The target is a DUF7674 domain-containing protein from Flavobacterium, possibly just one domain of it. The site spans helical segments and neighbouring loops, and the binder is an antibody Fv.

Target sequence: MKNQVKSSCAKAVQFAEITKSLIRKGNIIRVKKCLGIAEQLLITGNAETKNVITNIYLFSVSTFITIRNCSISNLFPQTLHKEYIKHINPSGV

Starting design: VH: QVQLVQSGAEVKKPGASVKVSCKASGYTFTDYNIHWVRQAPGQGLEWMGYINPNNGKTKYNEKFKGKATMTSDTSASTAYMELSSLRSDDTAVYYCARRPPFTHRLDYWGQGTTVTVSS VL: DIVMTQSPSTLSASVGDRVTITCKASQSISEFLAWYQQKPGKAPKLLISDASSLESGVPSRFSGSGSGTEFTLTISSLQPDDFATYFCQQFTNGKITFGQGTKLEIK

A model of the two together, with the target as the first chain:
């Protein structure tokens, strides 16, 4: 149980780092692929998968994007975009 | 191969308008914002604004509001900038350049379009 | 608006010299600075992004550093191809501003 959860967290961290690296490089094709994988995991994943994608992957990527102070593009798929908005406006105003 | 190819040089009289085109190839046109940058003779680079081809949204440098109009045609993978009410101090080279999403840089530039305004 | 100030405006140097060009922002831009090279009659060419990340195909003698308000572009050993004008650029809050440029001339 703890080893499974720890492995899922570590994989989400690595996935976020890969996505950030591709963003820095401007490799939009691969960024879109990563965001698409995250979208499918949010739609079809179990509760633990949804949790690590929301609270580890997306938190890390959204913080990175926020710190960069760039306009967001239409690259976020619909479900992931809704979760992203929650991260940049957590009070829900 | 990413390419931005701009329309040819223009000579105009004061009060006229000009529309510069920027045709993109080698990438998904709607994924990247197109920025416009001018360079007057012997001068530095001056940012004019951008268009997001995916939704048509624009942002203008305040200096060029009312002077410049940025549009795009996604079916032709082409961005446009129209300059109205030309004056002699609008004489410059006008560049288009693209910006990858979530980045702070213009990675590919068009060759530039010289617009000369003279009486 | 964020003002980007380059120094020097003109720099005379010889092949083989180490040169440094400075760019100062009027307020913090973190590391979000790009450097461009422009030769006469040509479009600017991206050299460095995010203050220090070298673009593909750019020679390793080019390097960038800095964060916050002060940034440098360094050429460790000038080559004849490096004589050009250099611009720094920031992009925050949907707005781009450029430095005024540094003309690097052969001595």
């Amino acid at each position: 149980m703890k080893n499974q959860v720890k492995s899922s967290c570590a994989k989400a961290v690595q996935f976020a780092e890969i996505t950030k690296s591709l963003i820095r490089k401007g490799n939009i094709i691969r960024v879109k692929k990563c965001l698409g994988i995250a979208e499918q995991l949010l739609i079809t994943g179990n509760a633990e998968t949804k949790n690590v994608i929301t609270n580890i992957y997306l938190f890390s990527v959204s913080t990175f994007i926020t710190i960069r102070n760039c306009s967001i593009s239409n690259l976020f798929p619909q479900t992931l975009h809704k979760e992203y908005i929650k991260h940049i406006n957590p009070s829900g105003v | 191969q990413v390419q931005l190819v701009q329309s040819g040089a223009e000579v105009k009289k004061p009060g006229a308008s000009v529309k510069v085109s920027c045709k993109a190839s080698g990438y998904t046109f709607t994924d990247y914002n197109i920025h416009w940058v001018r360079q007057a003779p012997g001068q530095g680079l001056e940012w004019m604004g951008y268009i997001n081809p995916n939704n048509g949204k624009t942002k203008y440098n305040e200096k060029f509001k009312g002077k410049a109009t940025m549009t795009s045609d996604t079916s032709a993978s082409t961005a446009y900038m129209e300059l109205s009410s030309l004056r002699s101090d609008d004489t410059a080279v006008y560049y288009c350049a693209r910006r990858p999403p979530f980045t702070h840089r213009l990675d590919y530039w068009g060759q530039g379009t010289t617009v000369t305004v003279s009486s | 608006d964020i003002v980007m100030t380059q120094s020097p405006s003109t720099l005379s140097a010889s092949v083989g010299d180490r040169v440094t060009i400075t760019c100062k922002a009027s307020q913090s831009i973190s590391e979000f600075l790009a450097w461009y090279q422009q030769k006469p009659g040509k479009a600017p060419k991206l050299l460095i992004s995010d203050a220090s990340s070298l673009e593909s195909g750019v020679p390793s003698r080019f390097s960038g550093s800095g964060s916050g308000t002060e940034f440098t572009l360094t050429i460790s050993s000038l080559q004849p191809d490096d004589f050009a004008t250099y611009f720094c650029q920031q992009f925050t809050n949907g707005k781009i501003t450029f430095g005024q440029g540094t003309k690097l001339e052969i001595k």

Binder residues carry H: (heavy chain) or L: (light chain), and target residues have no prefix. Numbering is sequential along each chain, not by an antibody scheme. The structures and binding effects, however plausible, are computed rather than measured.

## Variant 1

H:His104 lies against Arg68 and Cys70 and hydrogen-bonds to the Arg68 backbone, while L:Phe91 has no steady contact. With H:H104G and L:F91M, does the binder hold the target differently?

Result: Yes, its predicted hold weakens, so the start remains the running best. No reliable pose emerges, and neither mutation can be blamed alone.

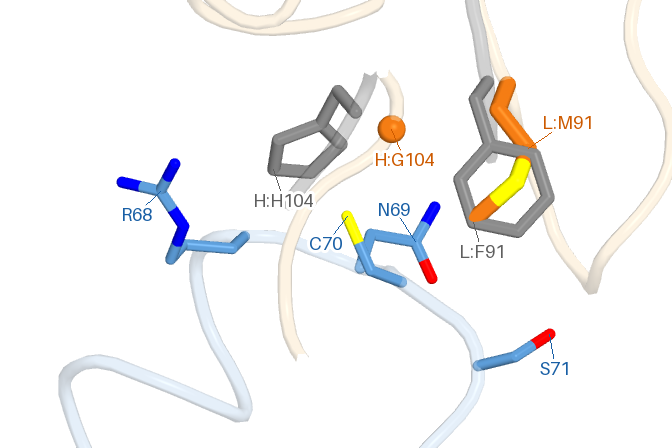
H:H104G and L:F91M near Arg68 and Cys70, with old side chains gray, new ones orange and target residues blue. Dashes in these pictures mark polar contacts in a single prediction; the text goes by what most predictions agree on, which may be fewer bonds.

## Variant 2

H:Asn54 grazes Asn74, and H:Thr103 grazes Ile23, Gly26, Arg68 and Cys70. Do H:N54Y and H:T103L enhance affinity over the running best?

Result: Yes, predicted affinity rises, and both carry forward. The tyrosine rests on Asn74, the leucine on Ile23, and H:Asp31 gains contact with Leu75. Larger side chains probably fill the interface better, though their contributions cannot be separated.

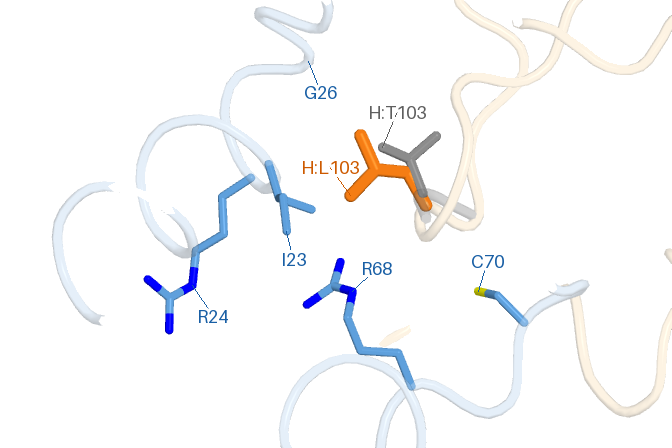
H:T103L beside Ile23, Arg24 and Arg68.

## Variant 3

In CDR-H3, H:Phe102 nestles against Ile23, Ile65 and Ser73, its backbone hydrogen-bonded to Arg68. How would binding shift with H:F102M?

Result: It is predicted to weaken, so phenylalanine stays. Methionine keeps these contacts and adds Phe76, suggesting that a rigid ring suits this largely nonpolar patch better than a flexible chain.

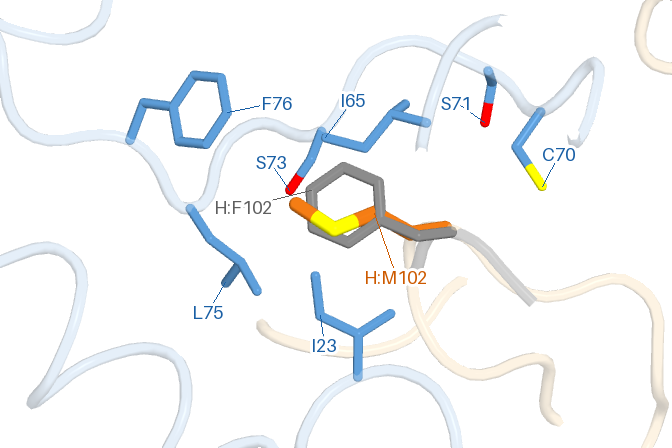
H:F102M among Ile23, Ile65, Ser73 and Phe76.

## Variant 4

H:Asn33, in CDR-H1, only brushes Ser71. True or false: H:N33R would cost some binding?

Result: False; predicted binding is about the same, and the running best stands. Arginine merely skims Ser71 and Asn74, apparently adding little, although H:Phe102 gains contact with Phe76.

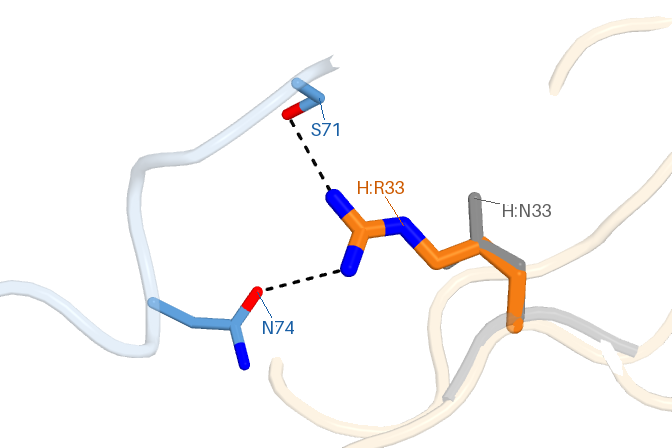
H:N33R near Ser71 and Asn74.

## Variant 5

H:Leu103, in CDR-H3, leans on Ile23. What is the verdict on H:L103E?

Result: Unfavourable, with weaker predicted binding, so leucine stays. Glutamate forms a salt bridge with Arg68, but the Ile23 contact goes, as does the hydrogen bond from H:Arg105 to the Arg24 backbone. The charge pair seemingly cannot repay those losses.

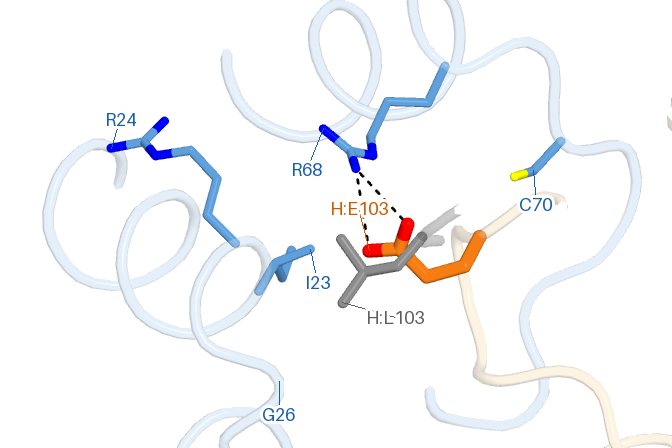
H:L103E with Ile23, Arg24 and Arg68.

## Variant 6

H:Asn33 makes only glancing contact with Ser71. If we swap in H:N33D, does the binder's hold change?

Result: Yes, it is predicted to hold better, and this becomes the running best. Aspartate has no steady target contact, so contacts do not explain the gain.

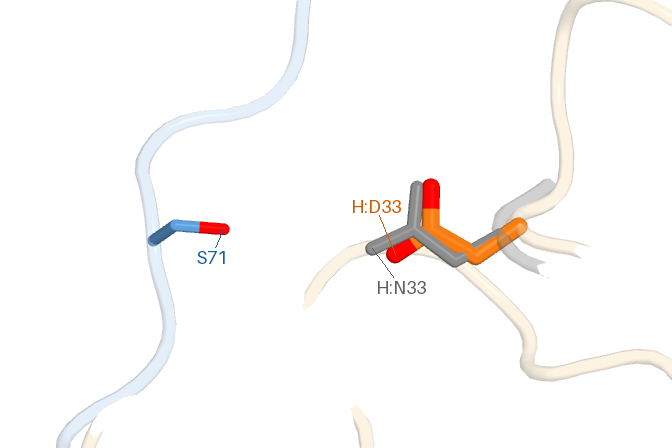
H:N33D near Ser71.

## Variant 7

H:Pro101, in CDR-H3, sits against Ile28 and Leu75. Does H:P101I enhance affinity?

Result: No, predicted affinity is greatly diminished, and proline stays. The complex cannot be modelled reliably. Isoleucine is also nonpolar, so proline's compact shape or its restraint of the backbone may be what matters.

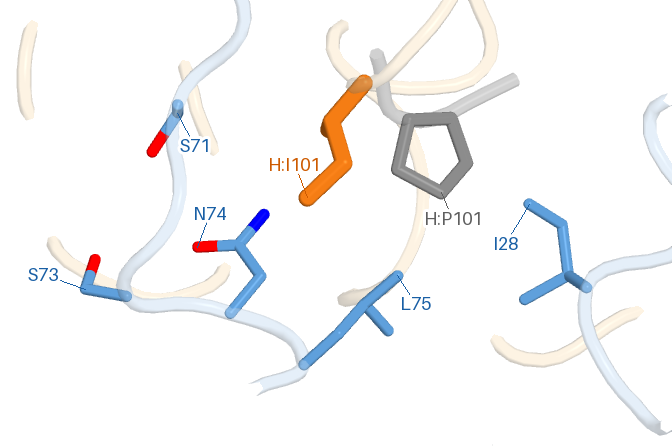
H:P101I beside Ile28 and Leu75.

## Variant 8

H:Tyr32, in CDR-H1, rests against Ile28. How would binding shift with H:Y32S?

Result: It is expected to weaken sharply, so tyrosine stays. Serine scarcely reaches Ile28, and H:Arg105 now lies near the likewise positive Arg68. Losing the ring's cover over a hydrophobic side chain is the likely cost, perhaps compounded by repulsion.

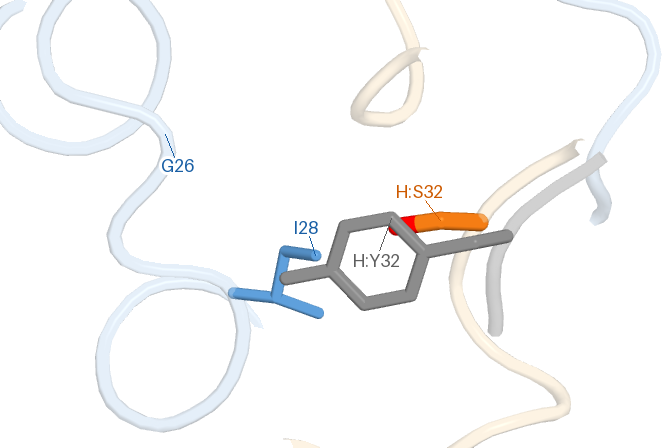
H:Y32S near Gly26 and Ile28.

## Variant 9

H:Leu103 makes nonpolar contact with Ile23. True or false: H:L103D would cost some binding?

Result: True, predicted binding falls, and leucine stays. Aspartate trades Ile23 for a salt bridge with Arg68, while H:His104 loses its contacts with Arg68 and Cys70. As with glutamate, hydrophobic packing seems worth more here than pairing charges.

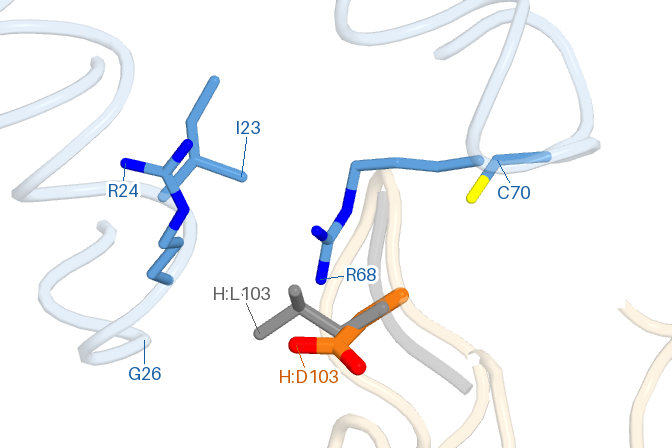
H:L103D with Ile23, Arg68 and Cys70.

## Variant 10

H:Asn52, in CDR-H2, lightly touches Asn74. What is the verdict on H:N52H?

Result: Neutral. Predicted binding is about the same, and the running best stands. Histidine only brushes Ile72 and Asn74, probably too lightly to matter.

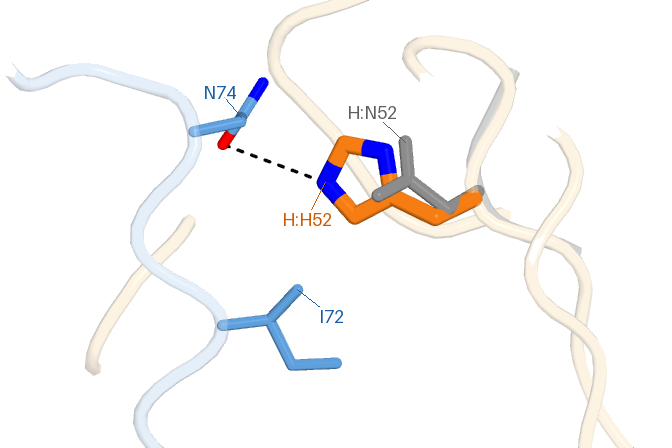
H:N52H near Ile72 and Asn74.

## Variant 11

H:Pro100, in CDR-H3, has no lasting contact with the target. With H:P100V, does the binder hold on differently?

Result: Yes, its predicted hold improves, making this the running best. Valine just grazes Gly26 and Ile28, but H:Leu103 gains Arg24 and Arg68, and L:Asn93 forms a backbone-to-backbone hydrogen bond with Asn69. Meanwhile H:Phe102 and H:His104 lose their hydrogen bonds to Arg68, and the histidine its packing there. Replacing proline may let the loop settle into a better overall fit.

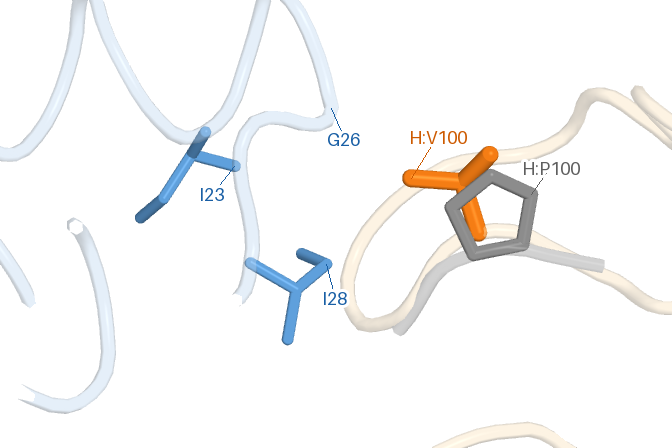
H:P100V near Ile23, Gly26 and Ile28.

## Variant 12

H:Arg99, in CDR-H3, hydrogen-bonds to Ser71. Does H:R99K enhance affinity over the running best?

Result: No, predicted affinity is diminished, so arginine stays. Lysine finds no steady partner. H:His104 regains contacts with Arg68 and Cys70, but H:Leu103 loses Arg68, L:Phe91 loses Cys70 and L:Asn93 loses Asn69. With charge preserved, arginine's reach and hydrogen-bonding geometry probably make the difference.

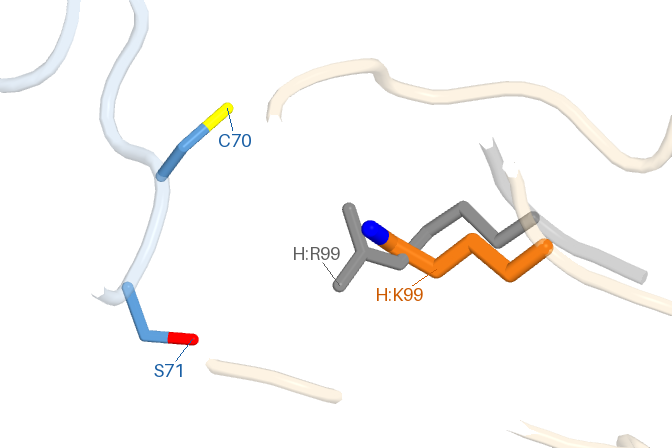
H:R99K beside Cys70 and Ser71.

## Variant 13

The ring of H:Pro101 meets Ile28 and Leu75. How would binding shift with H:P101A?

Result: It is predicted to weaken greatly, and proline stays. There is no dependable pose to inspect. Smaller and larger nonpolar replacements both fare badly, which points to proline's particular geometry.

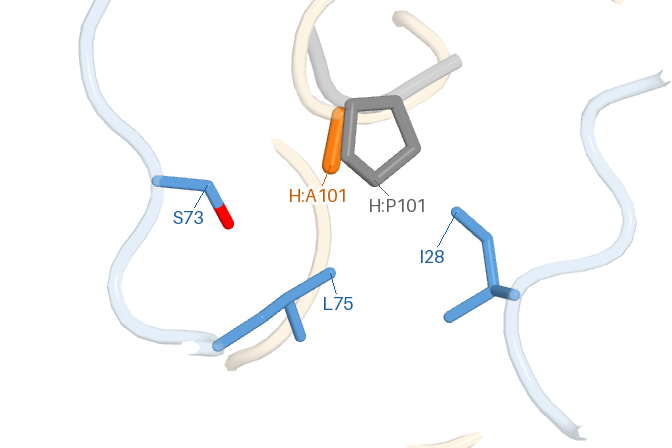
H:P101A with Ile28, Ser73 and Leu75.

## Variant 14

H:Tyr54 lies against Asn74, and L:Phe32, in CDR-L1, against Ile67 and Arg68. True or false: H:Y54H with L:F32P would cost some binding?

Result: True, the predicted loss is large, and neither is kept. Histidine still meets Asn74, while proline retains only Arg68. L:Glu31 gains contacts with Arg68 and the Asn69 backbone, and L:Phe91 loses Cys70. Proline may reshape the light-chain loop, but either mutation could contribute.

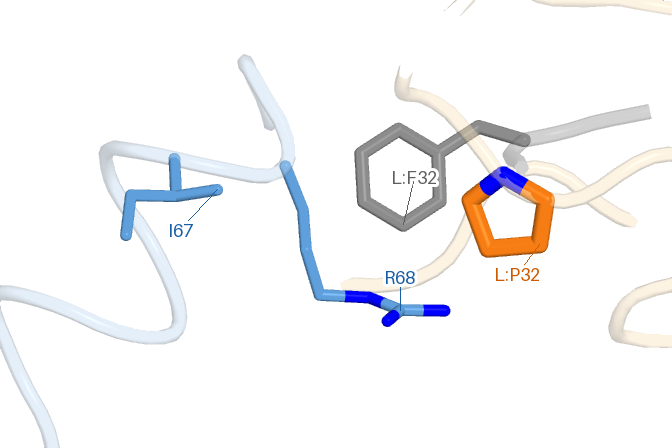
L:F32P beside Ile67 and Arg68.

## Variant 15

H:Asp31, in CDR-H1, touches Lys32 and Leu75 and forms a salt bridge with that lysine. What is the verdict on H:D31S?

Result: Strongly unfavourable, with much weaker predicted binding, so aspartate stays. The pose is uncertain, but neutral serine cannot supply the salt bridge, a likely reason.

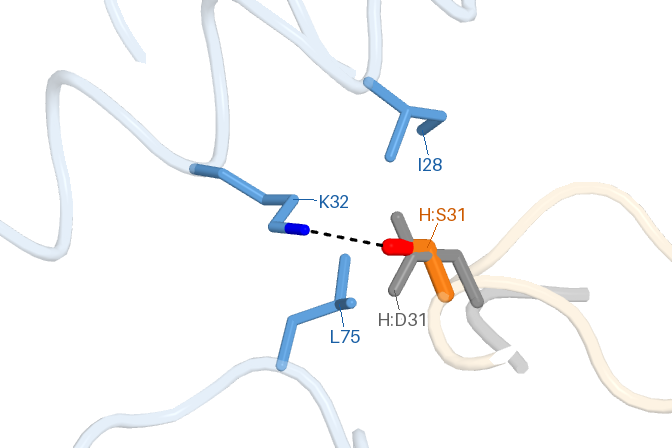
H:D31S near Ile28, Lys32 and Leu75.

## Variant 16

L:Phe32 presses against Ile67 and Arg68. If we swap in L:F32R, does the binder's hold change?

Result: Yes, its predicted hold loosens, and phenylalanine stays. Arginine makes no steady contact, while H:Leu103 loses Arg68, L:Phe91 loses Cys70 and L:Asn93 loses Asn69. A positive side chain probably suits neither nonpolar Ile67 nor positive Arg68.

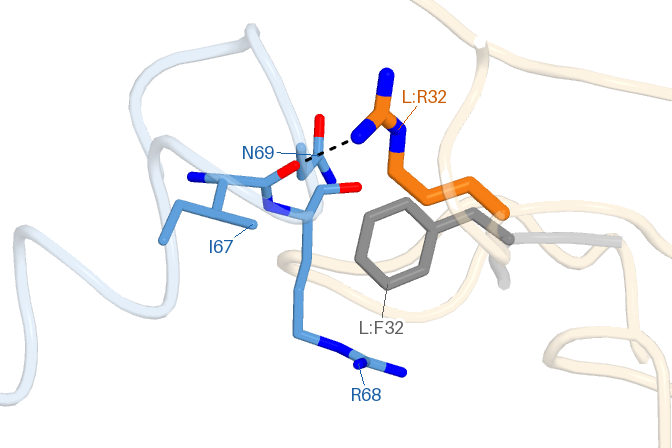
L:F32R near Ile67, Arg68 and Asn69.

## Variant 17

H:Arg99 hydrogen-bonds to Ser71, and L:Phe91, in CDR-L3, rests on Cys70. Do H:R99K and L:F91M together enhance affinity?

Result: No, predicted affinity is diminished, and neither is kept. Neither new side chain engages the target steadily, and L:Asn93 loses its bond to Asn69. H:R99K is unfavourable alone, so the methionine's effect remains unclear.

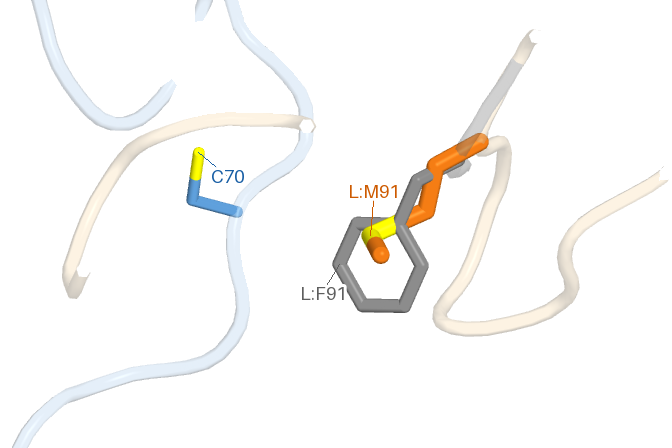
L:F91M near Cys70.

## The final design

The overall best is variant 11, carrying H:N33D, H:N54Y, H:P100V and H:T103L. It is predicted to bind far better than the start, with moderate confidence in the modelled interface.

Final sequence: VH: QVQLVQSGAEVKKPGASVKVSCKASGYTFTDYDIHWVRQAPGQGLEWMGYINPYNGKTKYNEKFKGKATMTSDTSASTAYMELSSLRSDDTAVYYCARRVPFLHRLDYWGQGTTVTVSS VL: DIVMTQSPSTLSASVGDRVTITCKASQSISEFLAWYQQKPGKAPKLLISDASSLESGVPSRFSGSGSGTEFTLTISSLQPDDFATYFCQQFTNGKITFGQGTKLEIK

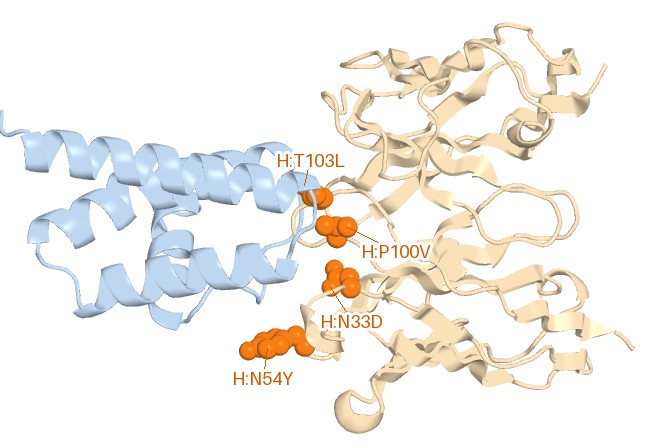
The final complex, with the target pale blue, the binder pale orange and side chains that differ from the start as orange spheres.

## What this target wants

The predictions favour a nonpolar stretch in CDR-H3: rigid H:Pro101 against Ile28 and Leu75, aromatic H:Phe102 among Ile23, Ile65, Leu75 and Phe76, and H:Leu103 on Ile23. Aromatic rings flank it, with H:Tyr32 on Ile28 and L:Phe32 on Ile67 and Arg68. H:Tyr54 on Asn74 and L:Phe91 on Cys70 also take part, though neither is tested alone.

The favoured polar anchors are H:Asp31, paired with Lys32, and H:Arg99, bonded to Ser71. The model also pairs L:Asp50 with Arg68 and bonds H:Arg105 to the backbone of Arg24 and Lys25, but these positions are never varied. H:Asp33 and H:Val100 are preferred despite little direct contact.

The predictions argue against replacing H:Pro101, shrinking H:Asp31 or H:Tyr32 to serine, and putting charge in place of H:Leu103 or L:Phe32. Even conservative mutations such as H:R99K and H:F102M reduce predicted binding, so side-chain shape appears to matter alongside chemical class.